# Mutating a minibinder against an archaeal ferredoxin

The starting design is a 79-residue minibinder that lays its second and third helices, and the loop between them, against ferredoxin from a Thermoprotei archaeon.

Target: MPEYKVIVDREVCIACRLAPALCPEVFESDNYGKTIVKEEFRVKQDGKYSEGIIGDDLLECVQRAAKNCPVQAIKIEKIEF

Starting design: PHFHYKGVDSFSKEEFKDAIEETREEGISYVKSERARRRIRNTARKHIEAIDKLKSSEFQKIVFLGFIEQIERIIEENQ

Here is the predicted structure of the unmutated complex.
Amino acid sequence: MPEYKVIVDREVCIACRLAPALCPEVFESDNYGKTIVKEEFRVKQDGKYSEGIIGDDLLECVQRAAKNCPVQAIKIEKIEF
Amino acid sequence: PHFHYKGVDSFSKEEFKDAIEETREEGISYVKSERARRRIRNTARKHIEAIDKLKSSEFQKIVFLGFIEQIERIIEENQ
């Protein structure tokens, strides 16, 4: 079953709120307005990164958020087994 | 403080950028520390650059409203 790692670079993120607006199923804003991966998908989070794992059914939503991020703060990596 | 702009649904790119500059200057007047003033200026610059890169007025509006929330948050933290 294909899975994808989603990585938000919180140092690059400018808190513009596009990702939570375009893909609210996966992304939310933290207390400072920065984009993070929702807890239900999250595998790691510190001051620099918010990382999560999603299935194929959410890939298009995440890709739309990453594509439209004006600072390219969102990265998607396919998980190979 | 809360910053309210009327007619944002019809703003041009330039009107969004002008409003960011206005909010930057007013927001600076609400804080005393140079660190907070620098955060406000940097936030405004970054959001103007982001709006310049976007062609969709709907995405520009989302970025603008996010900017307003950021400025209000900085002011609340530094009053």
């Amino acid at each position: 079953m294909p899975e994808y790692k989603v990585i938000v670079d919180r140092e690059v993120c400018i808190a513009c709120r596009l990702a939570p607006a375009l893909c609210p199923e996966v992304f939310e804003s933290d207390n400072y307005g920065k984009t993070i991966v929702k807890e239900e998908f999250r595998v790691k989070q510190d001051g620099k990164y918010s990382e999560g794992i999603i299935g194929d059914d959410l890939l298009e939503c995440v890709q739309r958020a990453a594509k439209n991020c004006p600072v390219q703060a969102i990265k998607i990596e396919k998980i190979e087994f | 403080p809360h910053f309210h702009y009327k007619g944002v649904d019809s703003f041009s790119k330039e009107e969004f950028k002008d409003a960011i500059e206005e909010t930057r200057e007013e927001g600076i007047s609400y804080v005393k520390s140079e660190r907070a003033r620098r955060r406000i200026r940097n936030t405004a610059r970054k959001h103007i650059e982001a709006i310049d890169k976007l062609k969709s007025s709907e995405f520009q509006k989302i970025v603008f409203l996010g900017f307003i929330e950021q400025i209000e948050r900085i002011i609340e933290e530094n009053q």

On the binder's helix 2, K46 and H47 meet target I14, while A50 and K53 meet target P70. Binder L54, F59 and I62 gather around target L18. Farther along helix 3, binder E69 forms a salt bridge with target R17.

All structures and outcomes here come from computation, not experiment. Each trial mutates the template, the best binder design so far.

## 1. L54E+V63H+R73L

Could L54E+V63H+R73L boost binding? No, it likely reduces binding sharply.

In the template, these residues rest on target L18, C16 and Y32 respectively. The variant cannot be placed reliably. Polar groups replacing two hydrophobic contacts may be responsible, but no mutation is tested alone.

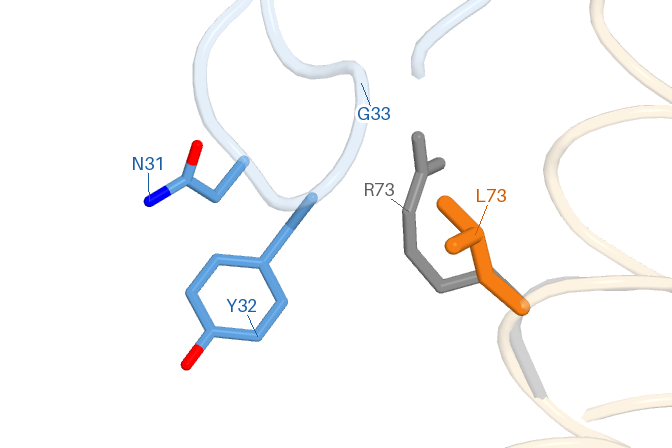
R73L overlaid on the template's pose near target N31, Y32 and G33, with the old side chain gray, the new one orange and the target blue. Dashes in these pictures mark polar contacts in a single prediction; some don't hold up in repeat predictions, and the text doesn't count them.

## 2. H47W

Is H47W expected to keep, gain or lose binding? It is likely to lose binding.

Binder H47 hydrogen-bonds to the backbone of target I14. Tryptophan spreads over target I14, A15 and C16 but drops that bond, and binder K46, I62 and Q70 lose packing contacts. The larger ring probably disturbs the fit.

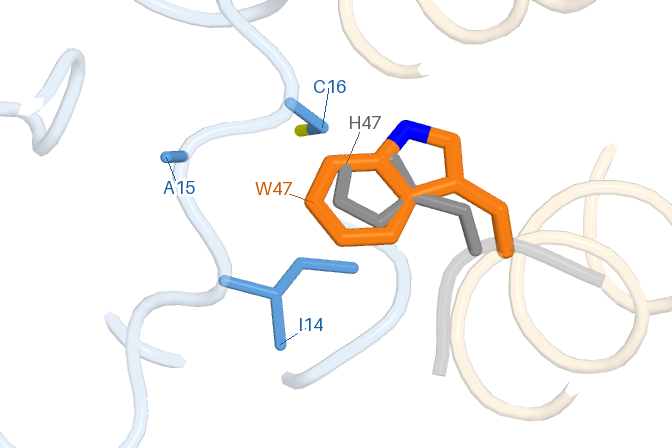
H47W beside target I14, A15 and C16.

## 3. K46S+I62D+E69S

What is your verdict on K46S+I62D+E69S: help, hindrance or neither? A large predicted hindrance.

The mutations replace side chains that touch target I14, cover target L18 and A21, and pair with target R17. No dependable pose emerges. Burying aspartate in place of isoleucine could be especially costly, though its share is unknown.

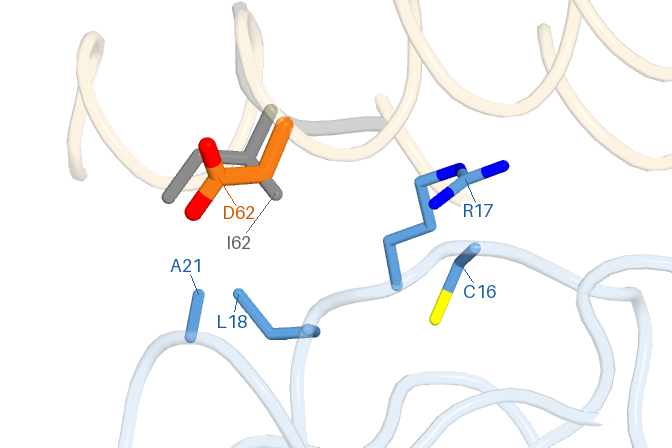
I62D with target C16, R17, L18 and A21.

## 4. E49K

Would E49K bind less well than the template? No, it is predicted to bind about as well.

Neither side chain at this helix 2 position keeps contact with the target, which may be why reversing the charge matters little. The template stays.

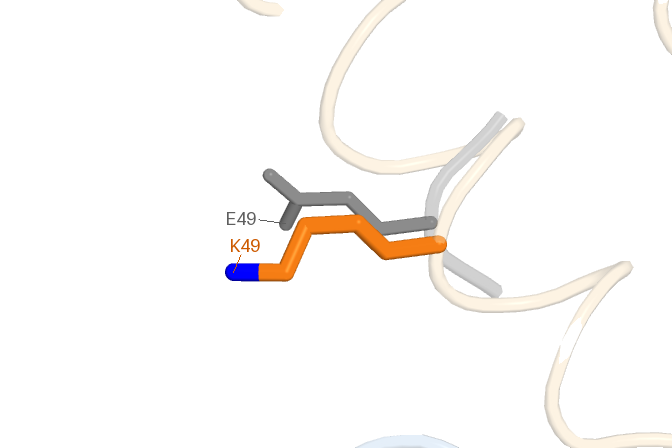
E49K, with no target residue near enough to draw.

## 5. K53Y

Could K53Y strengthen binding? No, binding likely stays level.

Tyrosine rests on target P70 as lysine does, while the hydrogen bond moves from the backbone of P70 to that of target K67. Binder H47 stops packing against target I14. It looks like an even trade, and K53 stays.

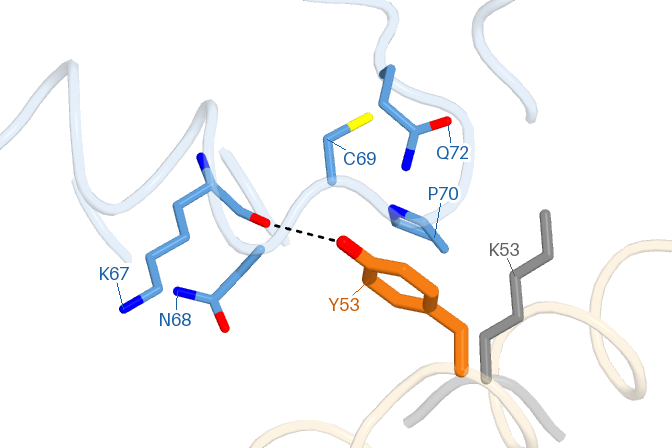
K53Y near target K67, N68 and P70.

## 6. F59A+I62K+R73A

Should we expect F59A+I62K+R73A to keep, gain or lose binding? It is likely to lose a great deal.

Binder F59 and I62 normally cover target L18, and binder R73 lies against target Y32. The variant's pose is uncertain. Removing a ring and adding a charge plausibly spoils the hydrophobic cluster.

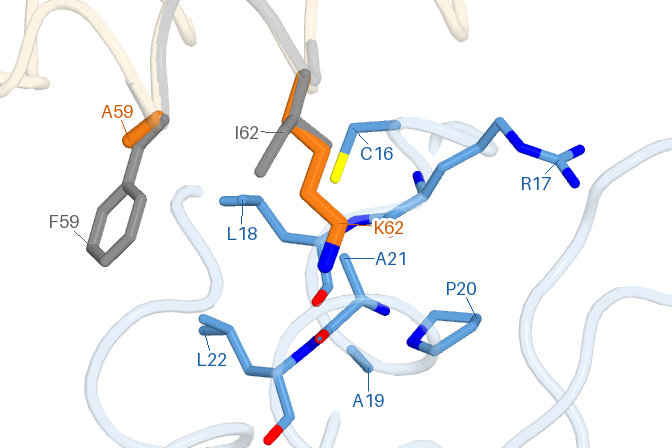
I62K and F59A overlaid on the template's pose near target L18, A21 and L22.

## 7. F59D

Is F59D a help, a hindrance or neither? A severe hindrance, by prediction.

Phenylalanine contacts target L18, L22 and N68, and this mutation alone leaves no trustworthy pose. A carboxylate probably pays heavily to shed water beside two leucines, and it cannot fill the ring's space.

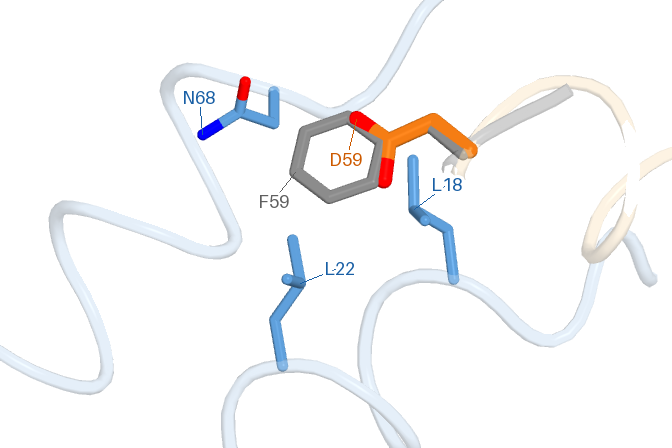
F59D with target L18, L22 and N68.

## 8. H47Y+K53L+Q70P

Would H47Y+K53L+Q70P bind less well than the template? Yes, far less well in the model.

The original side chains hydrogen-bond to the target backbone at I14, P70 and Y32 respectively. Leucine cannot make such a bond, and proline may distort helix 3, but without a reliable pose the cause stays open.

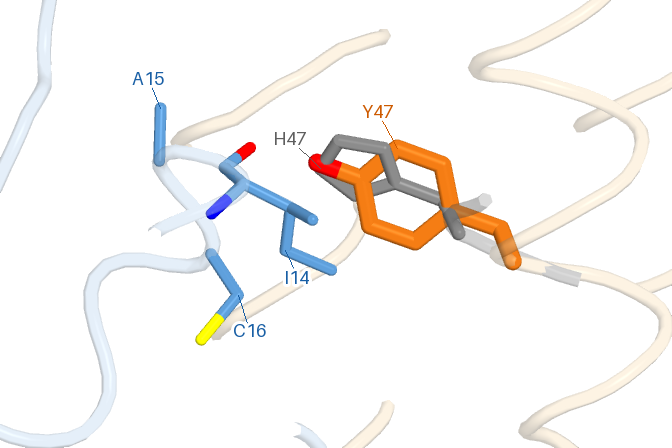
H47Y overlaid on the template's pose beside target I14, A15 and C16.

## 9. L54I+F59Q+E77D

Could L54I+F59Q+E77D improve binding? No, it likely reduces it.

Binder I54 only grazes target L18 and P70. Binder Q59 keeps target L18 and hydrogen-bonds to target N68, but loses L22. Position 77 has no lasting contact either way. Thinner hydrophobic packing may outweigh the new bond.

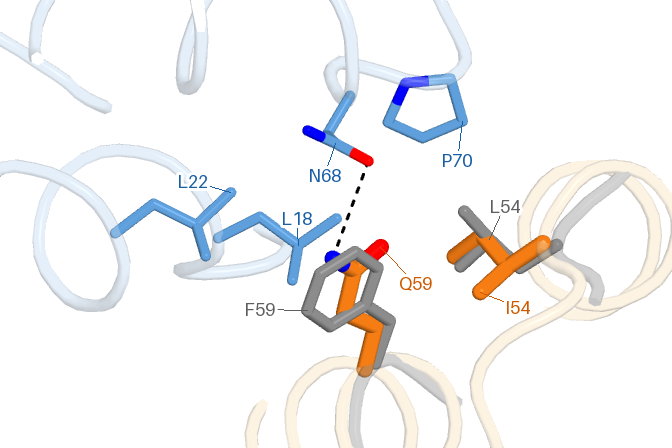
F59Q and L54I near target L18, L22, N68 and P70.

## 10. R39E+E69N+Q70N

Do you expect R39E+E69N+Q70N to keep, gain or lose binding? It is likely to gain, and it becomes the template.

Binder Q70 touches target A15 and bonds to the backbone of Y32; N70 instead hydrogen-bonds to target R17 and the A15 backbone. Binder N69 gives up the salt bridge, and position 39 makes no steady contact. Elsewhere, binder H47 shifts its packing from target I14 to C16, binder I62 leaves target R17, and binder R73 loses its bond to target N31. The N70 bonds may explain the gain, but Q70N is not tested alone.

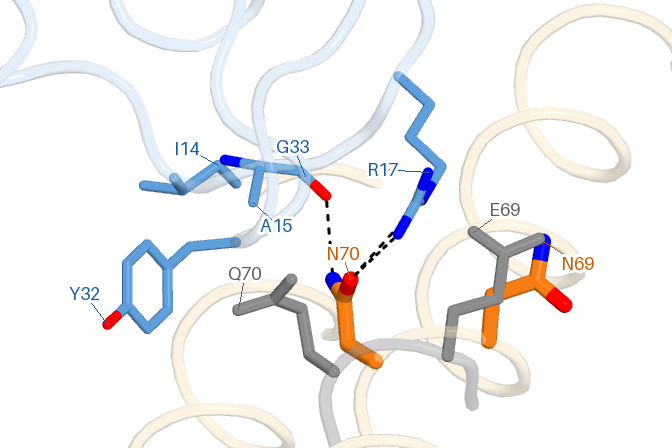
Q70N and E69N near target A15, R17 and Y32.

## 11. N69E

How do you judge N69E: help, hindrance or neither? A predicted help, and it is carried forward.

Asparagine only brushes target R17. Restored glutamate lies against it and renews the salt bridge, while the backbone of binder G66 gains a hydrogen bond to that arginine. The previous trial thus seems to improve despite E69N.

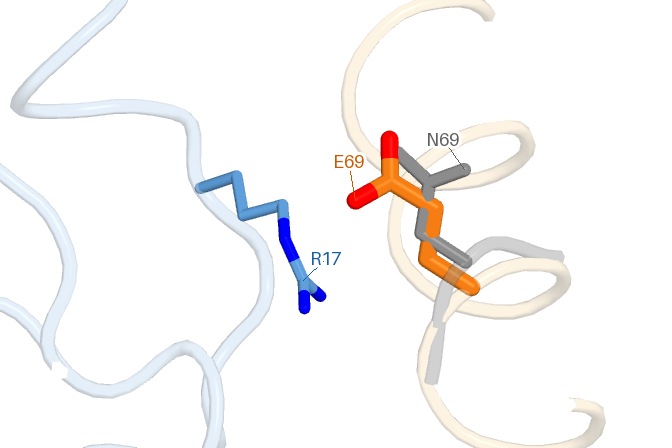
N69E beside target R17.

## 12. F59H

Would F59H bind less well than the template? No, about as well is the prediction.

Histidine keeps the contacts with target L18, L22 and N68 and adds a hydrogen bond to N68. A flat ring seems sufficient here, with the bond perhaps offsetting greater polarity. F59 stays.

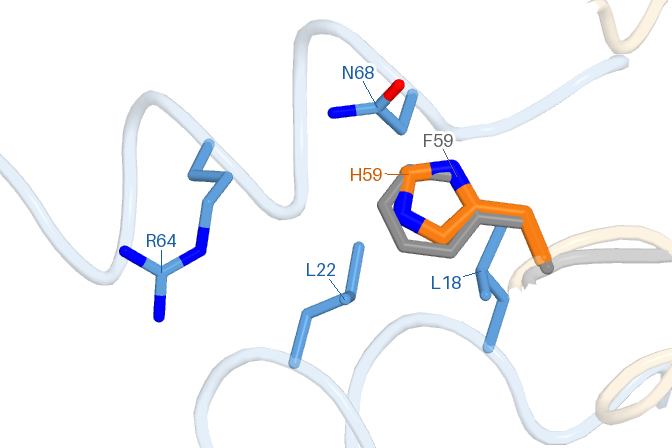
F59H among target L18, L22, R64 and N68.

## 13. L54A+I62V+R73P

Could L54A+I62V+R73P tighten binding? No, it likely weakens it greatly.

Binder V62 still reaches target L18 and A21, but A54 loses target L18 and P73 loses target Y32. The bond from binder G66 to target R17 also disappears. Lost packing and a proline in helix 3 may both contribute.

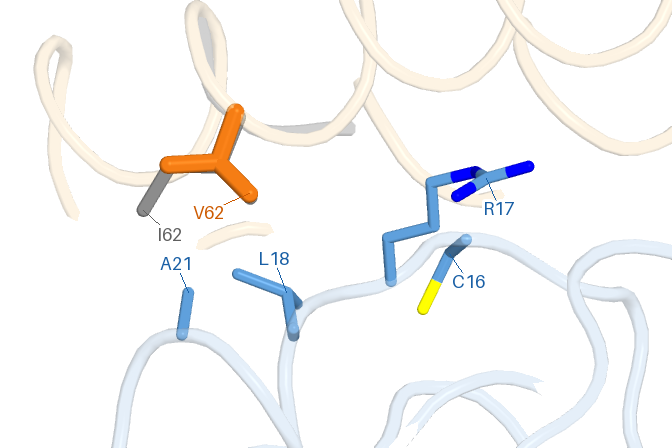
I62V with target C16, R17, L18 and A21.

## 14. S29G

Will S29G keep, gain or lose binding? It is likely to keep it.

This helix 1 position has no stable target contact as either serine or glycine, which fits the result. The template is unchanged.

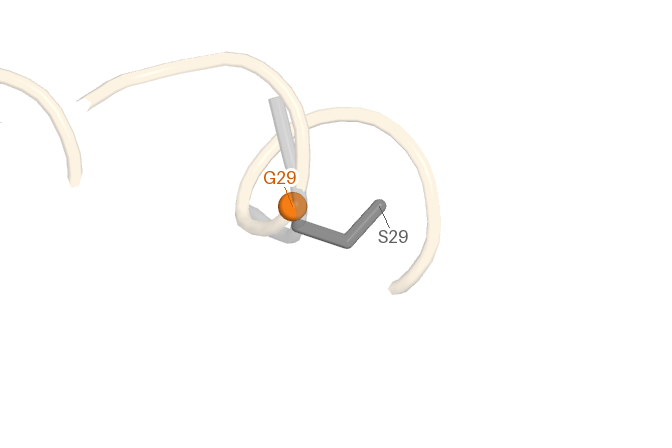
S29G, with no target residue within drawing range.

## 15. K6E+S29G+F59H

Does K6E+S29G+F59H help, hinder or do neither? Neither, really, as modelled.

Binder positions 6, in a loop, and 29 do not engage the target. Binder H59 again covers target L18, L22 and N68, now without the hydrogen bond, suggesting that the ring's packing matters more. None is adopted.

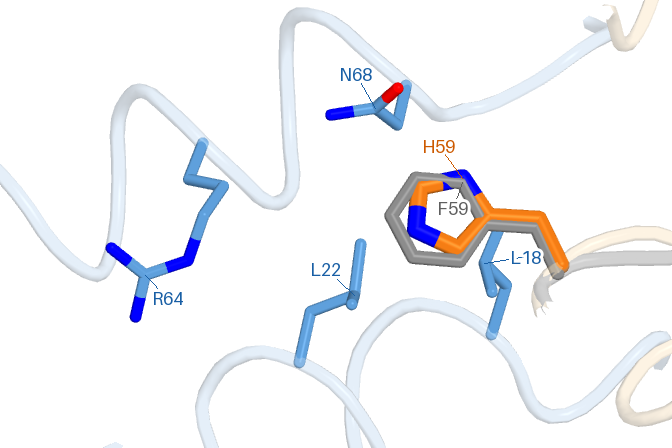
F59H near target L18, L22, R64 and N68.

## 16. K53F+F59P+E69Q

Would K53F+F59P+E69Q bind less well than the template? Yes, it is predicted to bind far less well.

Binder F53 touches target P70 without lysine's hydrogen bond, P59 hardly reaches target L18, and Q69 trades the salt bridge with target R17 for a hydrogen bond. Binder H47 and G66 also lose contacts. The damage is probably shared.

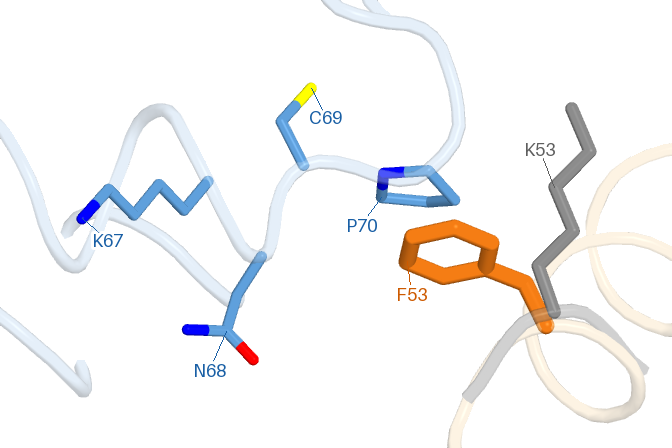
K53F beside target K67, N68, C69 and P70.

## What this target wants

The best design comes from trial 11. It differs from the start by R39E+Q70N and is predicted to bind far better, with a confidently modelled interface.

Final design: PHFHYKGVDSFSKEEFKDAIEETREEGISYVKSERARREIRNTARKHIEAIDKLKSSEFQKIVFLGFIENIERIIEENQ

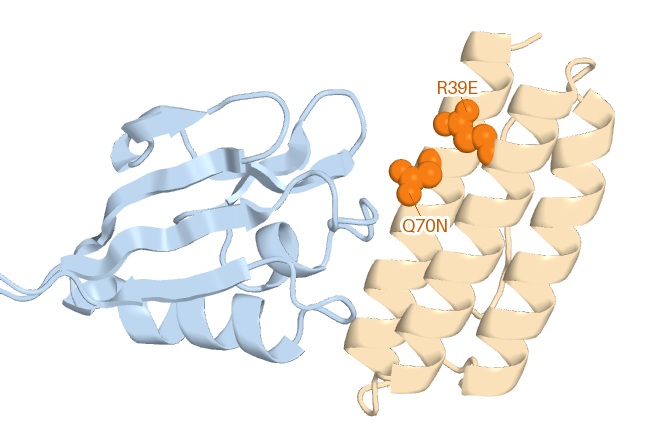
The final complex, with the target pale blue, the binder pale orange and the side chains of R39E+Q70N as orange spheres.

The predictions favor a hydrophobic cluster around target L18: leucine at binder position 54, isoleucine at 62 and a flat ring, phenylalanine or histidine, at 59. Around target R17 they favor a polar network of binder E69, N70 and the G66 backbone, with the glutamate's benefit shown most directly. On helix 2, histidine suits position 47 better than tryptophan, and either lysine or tyrosine at 53 serves against target P70.

The mutations tried at binder positions 6, 29 and 49 make little predicted difference. The predictions disfavor aspartate at 59 and losing the salt bridge at 69. On evidence from combined mutations only, they also disfavor charges at 54 or 62, a small side chain at 54, and proline within helix 3.